The starting design is a 76-residue minibinder against a DddA-like double-stranded DNA deaminase toxin from Streptomyces, possibly a single domain of that protein.

Target sequence: MAAVVGLGGGFGEADAELIGIVNKRLQKAGVLSGRSTSSRANDAEQKFAALMLRDGIKKADLHINNPEGPCKQRLGCDDVLSIILGNKRQLTAHWPDGNGGWESQPYGGAP

Starting design: QSDYLVISIRFELDDDVDSETVIERAPDALLIVILEFAEQWRRWRRKSRKRNFRITNLTMELSGNNITLTLRFVEQ

Predicted starting complex, target first:
């Protein structure tokens, strides 16, 4: 599949790095005690937040053309995502409202 | 509606972050996360064995402190 492409052989290492960042953030925030790890640290949205921390991304807008929205999906009901992002970074999810427009949901700090 | 999934992400970088450095470092991790989003946010318009997606369009644009990445997936 050429479209999966060509980003090189670092996928396993990048994945582990992002999972590590998620767990360290949750430990720092007191959500996880000691050296505990989260079974949810492999979730795409949590790893995306870790990517924002790693790479200095202040704000991200994610549009996915799925009408079911985040409340029924992985983003909408997970307070952990906002804890990972903190008060200086924001992820906003956008999804179709069924009428040709978009609904949105922010997570994390100030815009 | 359609038989494709589109994921578009616009990044705004911290002021002290070089966008070219992010573009060199981020793609492996970003692609992993986007493919996982695609698996989780798939549309259910068809009930056939449409579980494999192929990326048909990938664009990346830089503008100041912003990176815009757009991927379109189609069912195989």
């Amino acid at each position: 599949m050429a479209a999966v492409v060509g980003l090189g052989g670092g996928f396993g290492e990048a994945d582990a790095e992002l999972i590590g960042i998620v767990n360290k953030r949750l430990q720092k925030a007191g959500v996880l005690s000691g050296r505990s790890t989260s079974s949810r640290a492999n979730d795409a949205e949590q790893k995306f937040a870790a990517l924002m921390l790693r790479d200095g991304i202040k704000k991200a807008d994610l549009h996915i053309n799925n009408p079911e929205g985040p409340c029924k999906q992985r983003l909408g009901c997970d307070d952990v995502l906002s804890i990972i992002l903190g008060n200086k970074r924001q992820l906003t999810a956008h999804w179709p409202d069924g009428n040709g427009g978009w609904e949105s949901q922010p997570y994390g700090g100030a815009p | 509606q359609s038989d494709y999934l589109v994921i578009s992400i616009r990044f705004e970088l911290d002021d002290d972050v070089d966008s070219e450095t992010v573009i060199e470092r981020a793609p492996d991790a970003l692609l992993i996360v986007i493919l996982e989003f695609a698996e989780q946010w798939r549309r259910w318009r068809r009930k056939s064995r449409k579980r494999n997606f192929r990326i048909t369009n990938l664009t990346m644009e830089l503008s100041g402190n912003n990176i815009t990445l757009t991927l379109r997936f189609v069912e195989q």

The binder's first strand pairs with the target's K58–H63 strand, and backbone hydrogen bonds extend to target G56 and N65 at either end. The binder's first helix lies alongside, against target residues including K47, F48 and L51. All structures and binding changes here are computed, and none has been checked by experiment.

Each design makes substitutions in the baseline, the best binder so far, and is compared with it.

## Design 1: L13F and E39R

Do L13F and E39R help or harm binding?

Prediction: They help. On the binder's strand, F13 rests against target I57 as leucine did, while helix position 39 has no steady contact before or after. The binder shifts, and its R25 gains a hydrogen bond to the backbone of target D55, though binder F11 loses target F48. The larger ring may encourage this seating, but neither substitution is tested alone. Both enter the baseline.

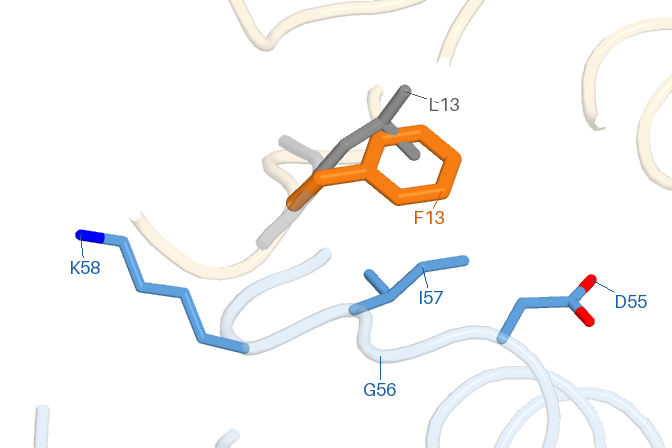
L13F beside target D55, G56, I57 and K58, with the old side chain gray, the new one orange and target residues blue. Dashes in these pictures mark polar contacts in a single prediction; the description keeps to bonds found in a majority of the models.

## Design 2: R10F and I32D

Do R10F and I32D make the association less stable?

Prediction: Yes, it becomes less stable. F10 keeps the strand pairing but loses arginine's salt bridge to target D61. On the helix, I32 sits against target L18, F48 and L51, whereas D32 leaves that patch as the pose shifts. A carboxylate is probably a poor match for these nonpolar neighbors. The baseline stays.

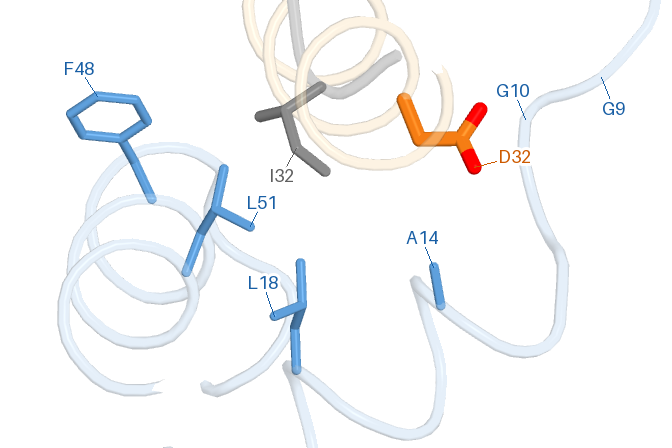
I32D with target G10, A14, L18, F48 and L51.

## Design 3: W44R and N65K

Does the W44R, N65K variant bind less well than the baseline?

Prediction: Yes, less well. Neither original residue has a steady contact, nor does the new loop lysine. On the helix, R44 forms salt bridges with target D43 and E45 but also approaches the positive target R40. The binder moves and its I32 loses target F48, which may outweigh the new charge pairs. Neither substitution is kept.

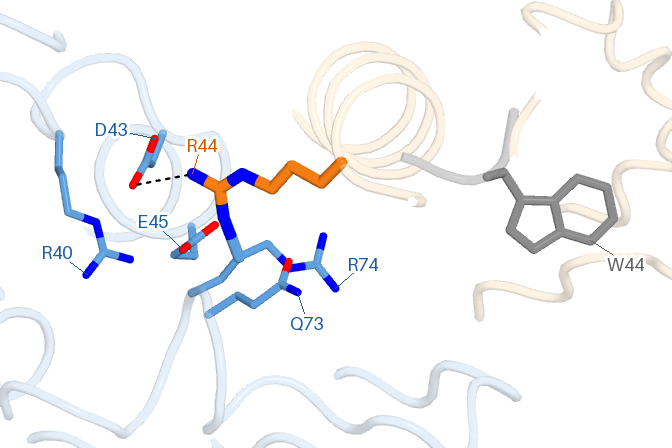
W44R near target R40, D43 and E45, with the old binder laid onto the new pose.

## Design 4: S8T and D14G

Are S8T and D14G good or bad for binding?

Prediction: Bad. T8 pairs with the backbone of target H63 just as serine does. In the loop after the strand, G14 keeps its backbone bond to target G56 but gives up aspartate's packing there and its salt bridge to target R89. Those losses, perhaps with a floppier loop, are the likelier cause. The baseline is unchanged.

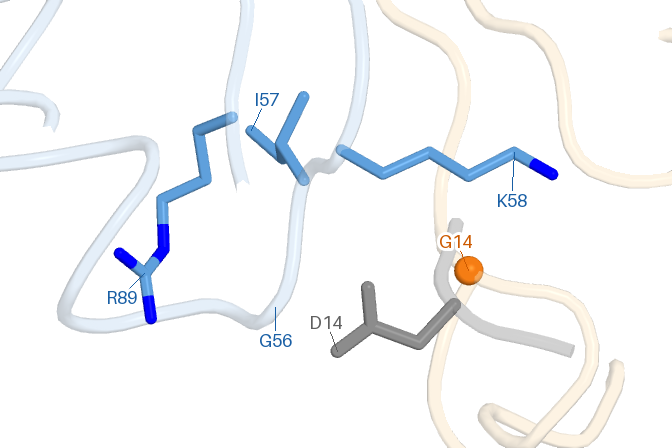
D14G with target G56, K58 and R89.

## Design 5: V6D and I32F

Is the complex less stable with V6D and I32F?

Prediction: No, it becomes more stable. D6 keeps the backbone pairing with target N65 and adds another hydrogen bond and packing there. F32 covers target L18, F48 and L51 and also reaches K47, so the ring plausibly fills this patch better than isoleucine. Nearby, binder E36 gains a salt bridge to target K47. Either substitution could be responsible, and both carry forward.

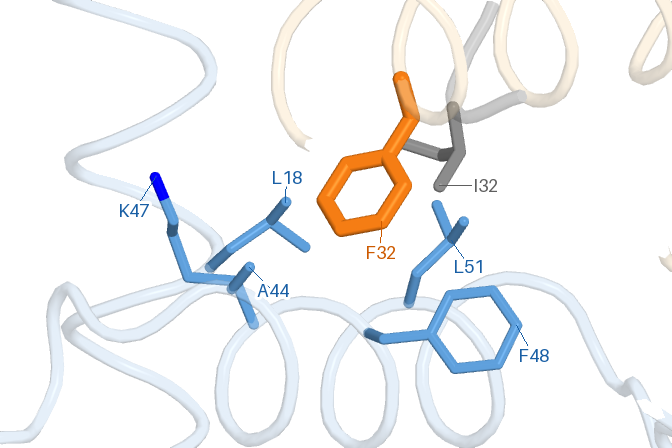
I32F among target L18, K47, F48 and L51.

## Design 6: L5M and R25N

Does the binder hold the target less well with L5M and R25N?

Prediction: No, about as well. L5 only grazes the target, while M5 lies against target N66 and P67. On the helix, N25 still packs against and hydrogen-bonds to target D55. The pose shifts and binder D6 loses its extra contacts with target N65, so gains and losses may cancel. The baseline stands.

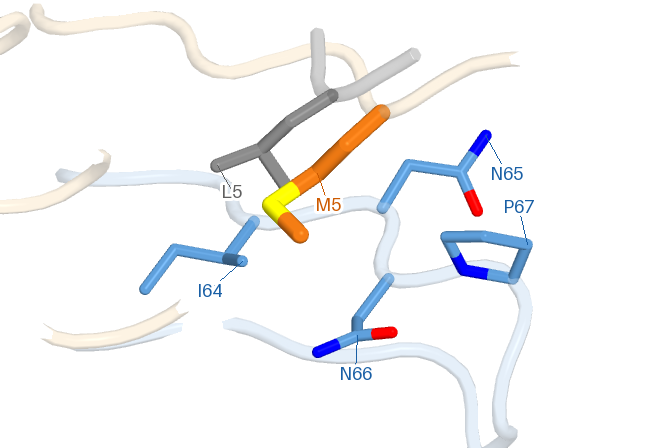
L5M near target I64, N65, N66 and P67.

## Design 7: F13Q and D14L

Do F13Q and D14L strengthen or weaken binding?

Prediction: They weaken it greatly. Q13 makes a backbone bond to target K58 but loses the ring's packing on target D55 and I57. L14 loses both the backbone bond to target G56 and the salt bridge to R89. As the pose shifts, binder E12 lets go of target K58. Swapping the polar and nonpolar roles here appears to unseat this end of the strand, and the design is dropped.

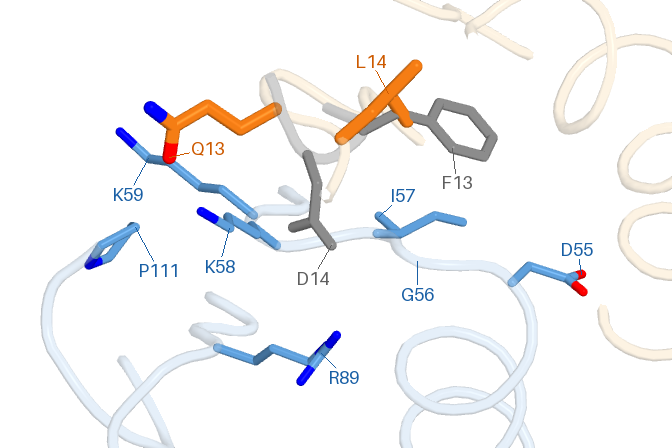
F13Q and D14L with target D55, G56, I57, K58 and R89.

## Design 8: I9V and L35I

Do I9V and L35I destabilize the association?

Prediction: No, they stabilize it. The smaller V9 on the strand keeps target F48 but loses L62, and I35 on the helix gives up leucine's contact with target F11. Binder D14 gains a hydrogen bond to the backbone of target K58. The trimmed strand may settle more comfortably, but the contacts do not clearly explain the gain. This becomes the baseline.

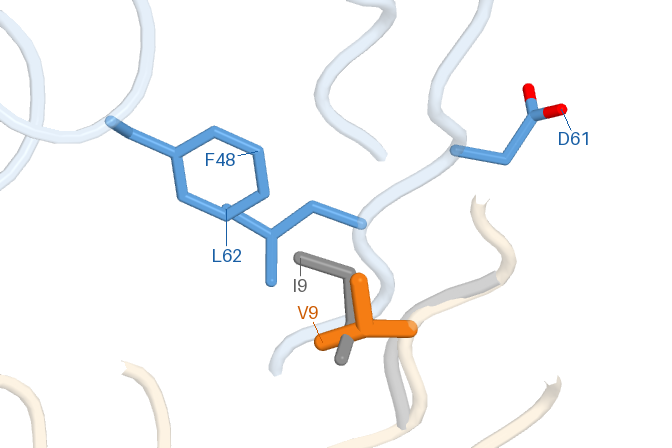
I9V with target F48, D61 and L62.

## Design 9: L5F and D28N

Does the L5F, D28N variant bind less well than the baseline?

Prediction: Yes, far less well. F5 meets target I64 as leucine does, and helix position 28 has no steady contact either way. Elsewhere, binder V9 trades target F48 for L62, and binder D14 loses its bond to the backbone of target K58. These small rearrangements leave the size of the drop unexplained. Both substitutions are discarded.

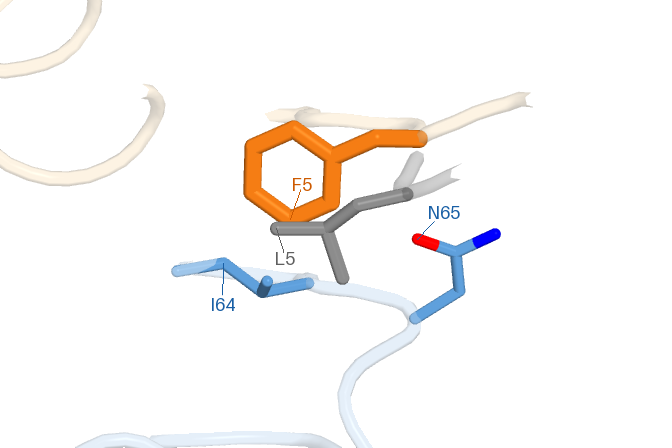
L5F beside target I64 and N65.

## Design 10: D6N and Q40N

Do D6N and Q40N help or harm binding?

Prediction: They harm it badly. N6 retains aspartate's contacts with target N65, and helix position 40 only brushes the target in either form. The losses lie elsewhere: binder V9 leaves target F48, binder F32 leaves target L51, and binder D14 loses its bond to target K58. Looser nonpolar packing may contribute, though its link to these mild substitutions is unclear. The baseline remains.

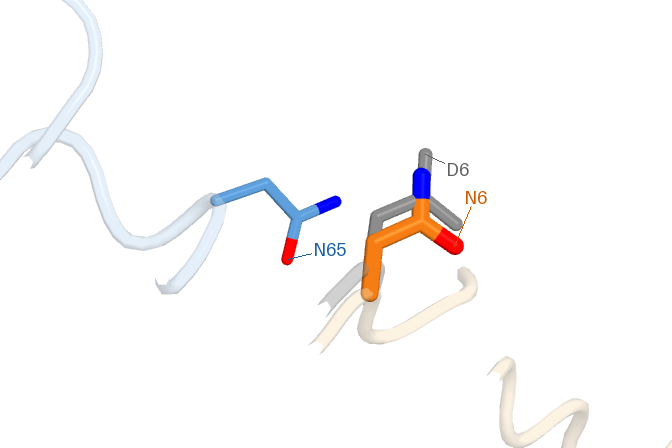
D6N beside target N65.

## Design 11: I7M and S8T

Do I7M and S8T make the association less stable?

Prediction: Yes, stability falls. M7 reaches target I64, where isoleucine has little contact with the target, and T8 preserves the pairing with target H63. Binder D14 again loses its bond to target K58. S8T also appears in design 4, so it may be a liability, but it is never tested alone. Neither is adopted.

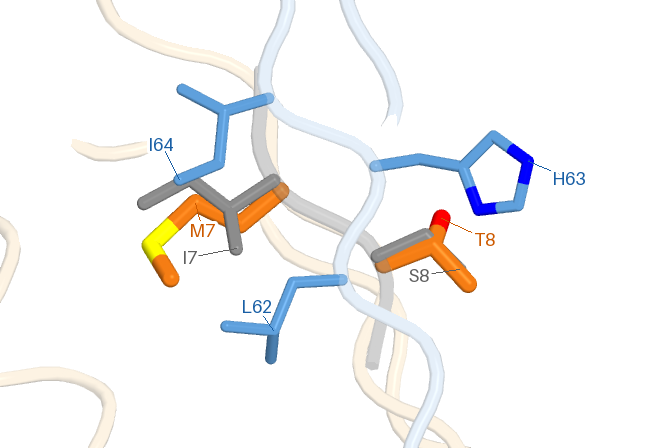
S8T and I7M along target L62, H63 and I64.

## Design 12: I7F and D14K

Is binding poorer than the baseline's with I7F and D14K?

Prediction: Yes, much poorer. F7 gains packing on target I64. K14 keeps the backbone bond to target G56 but loses the salt bridge to R89 and the hydrogen bond to K58. Placing a positive charge near these two basic target residues is the probable problem, although the bulky F7 may contribute. The baseline keeps D14 and I7.

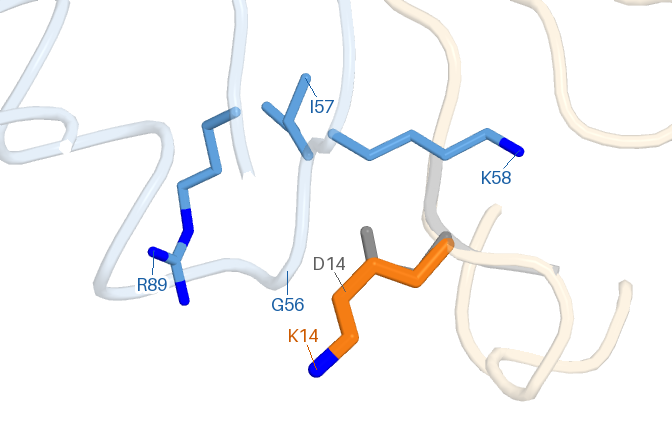
D14K with target G56, K58 and R89.

## Design 13: F11R and Q40N

Are F11R and Q40N good or bad for binding?

Prediction: Very bad. The complex cannot be modelled with confidence, so there are no new contacts to read. In the baseline, binder F11 nestles against target F48 and I57, a nonpolar site likely to resist arginine. However, Q40N also features in the large drop of design 10, so F11R cannot take all the blame. The design is set aside.

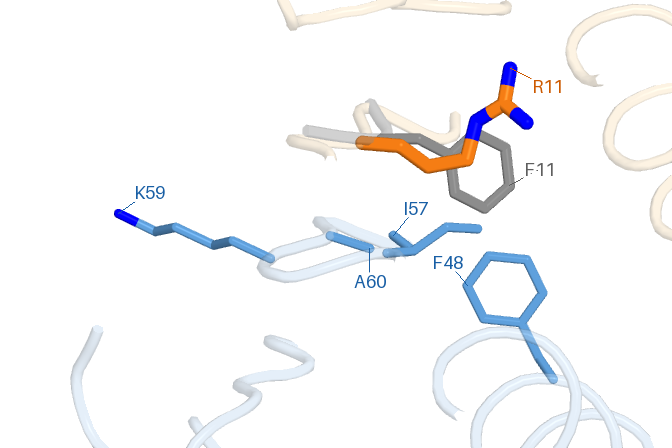
F11R with target F48, I57, K59 and A60.

## Design 14: D28N and K50R

Is the complex less stable with D28N and K50R?

Prediction: No, stability is about the same. N28 only skims target R54, and loop position 50 has no steady contact as lysine or arginine. Since D28N is tolerated here, L5F becomes the stronger suspect in design 9. The baseline is retained.

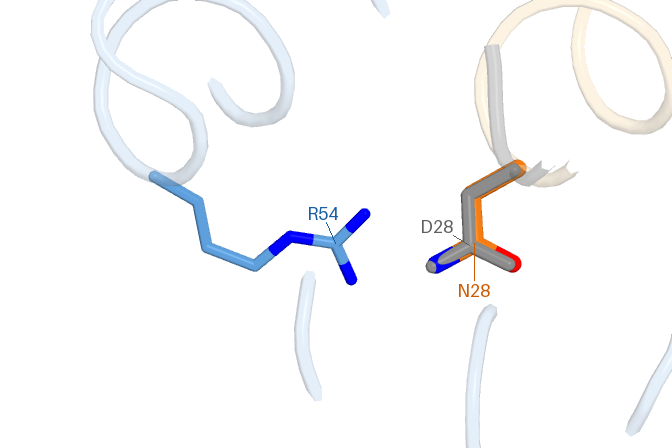
D28N near target R54.

## Design 15: S8E and R10N

Does the S8E, R10N variant bind less well than the baseline?

Prediction: No, about equally well. E8 and N10 maintain their backbone bonds to target H63 and D61, though arginine's salt bridge to D61 disappears. That bridge seems dispensable, which points toward I32D as the main trouble in design 2. The baseline does not change.

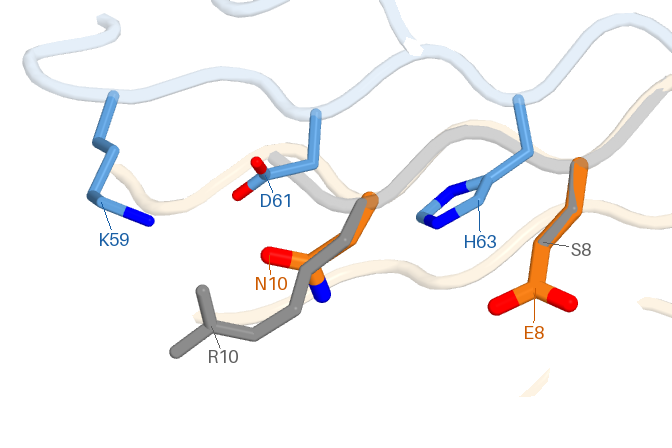
R10N and S8E opposite target K59, D61 and H63.

## Design 16: F37E and Q40D

Do F37E and Q40D strengthen or weaken binding?

Prediction: They weaken it. On the helix, D40 gains a salt bridge to target R74. E37 still touches target L62 and I64, but puts a charge where a ring meets these nonpolar side chains, which plausibly costs more than the bridge returns. Binder R39 also loses the salt bridge it makes to target D15 in the baseline. Neither substitution carries forward.

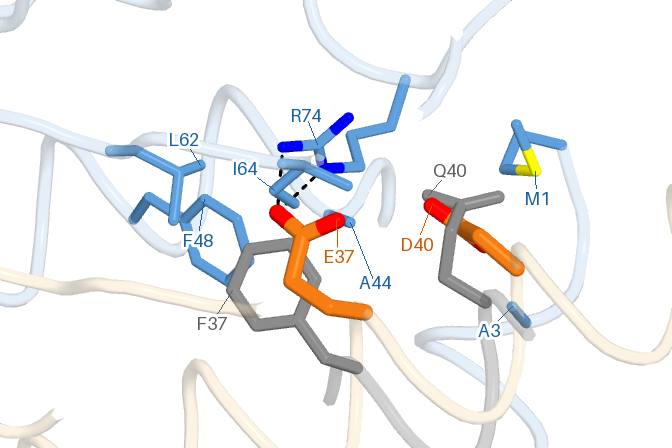
F37E and Q40D with target F48, L62, I64 and R74.

## Design 17: S8Y and R39E

Do S8Y and R39E destabilize the association?

Prediction: Yes, it becomes less stable. Y8 keeps the backbone pairing and adds packing on target H63. E39 loses arginine's salt bridge to target D15, and binder V9 and D14 lose their contacts with target F48 and K58, respectively. The charge reversal is a reasonable suspect, though tyrosine's part is unresolved. The baseline stays.

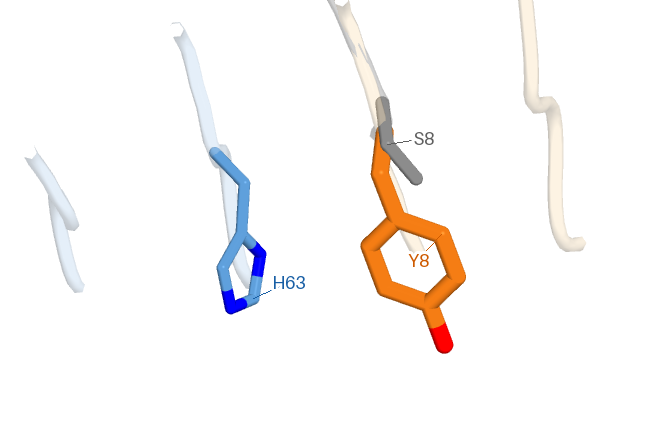
S8Y beside target H63.

## What this target wants

Design 8 is the best overall and is predicted to bind far better than the start. It carries V6D, I9V, L13F, I32F, L35I and E39R, and its interface is modelled with confidence.

Final design: QSDYLDISVRFEFDDDVDSETVIERAPDALLFVIIEFARQWRRWRRKSRKRNFRITNLTMELSGNNITLTLRFVEQ

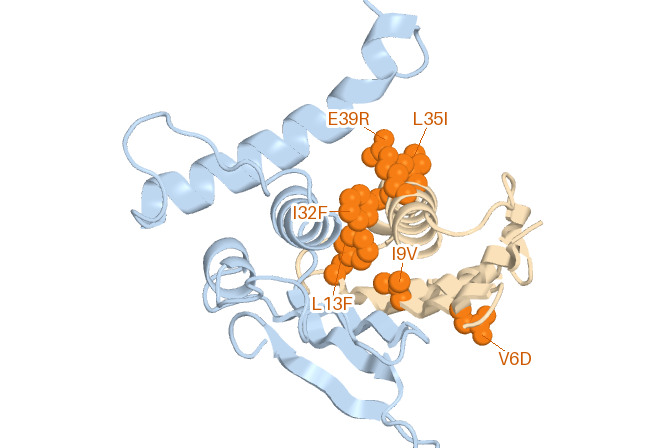
The final complex, with the target pale blue, the binder pale orange and side chains that differ from the start as orange spheres.

Because substitutions come in pairs, preferences at single positions are inferences. The predictions favor a binder strand paired with the target's backbone through binder positions 6, 8, 10, 12 and 14. Beside it, they favor nonpolar side chains: a small V9 on target F48, F11 on target F48 and I57, and F13 on target I57. From the helix, aromatic F32 covers target L18, F48 and L51, and F37 covers target L62 and I64.

Around this core, the favored binder has D14 facing target R89, E12 facing target K58, E36 facing target K47, R39 facing target D15 and D6 beside target N65. Binder positions 10, 25, 28 and 50 appear to tolerate some change.

The predictions argue against charges at binder positions 11, 32 and 37 and against replacing D14, and they counsel caution with L5F, S8T, Q40N and bulkier residues at position 7. A new contact or salt bridge at the rim is not favored when it comes at the expense of the strand pairing or the nonpolar core.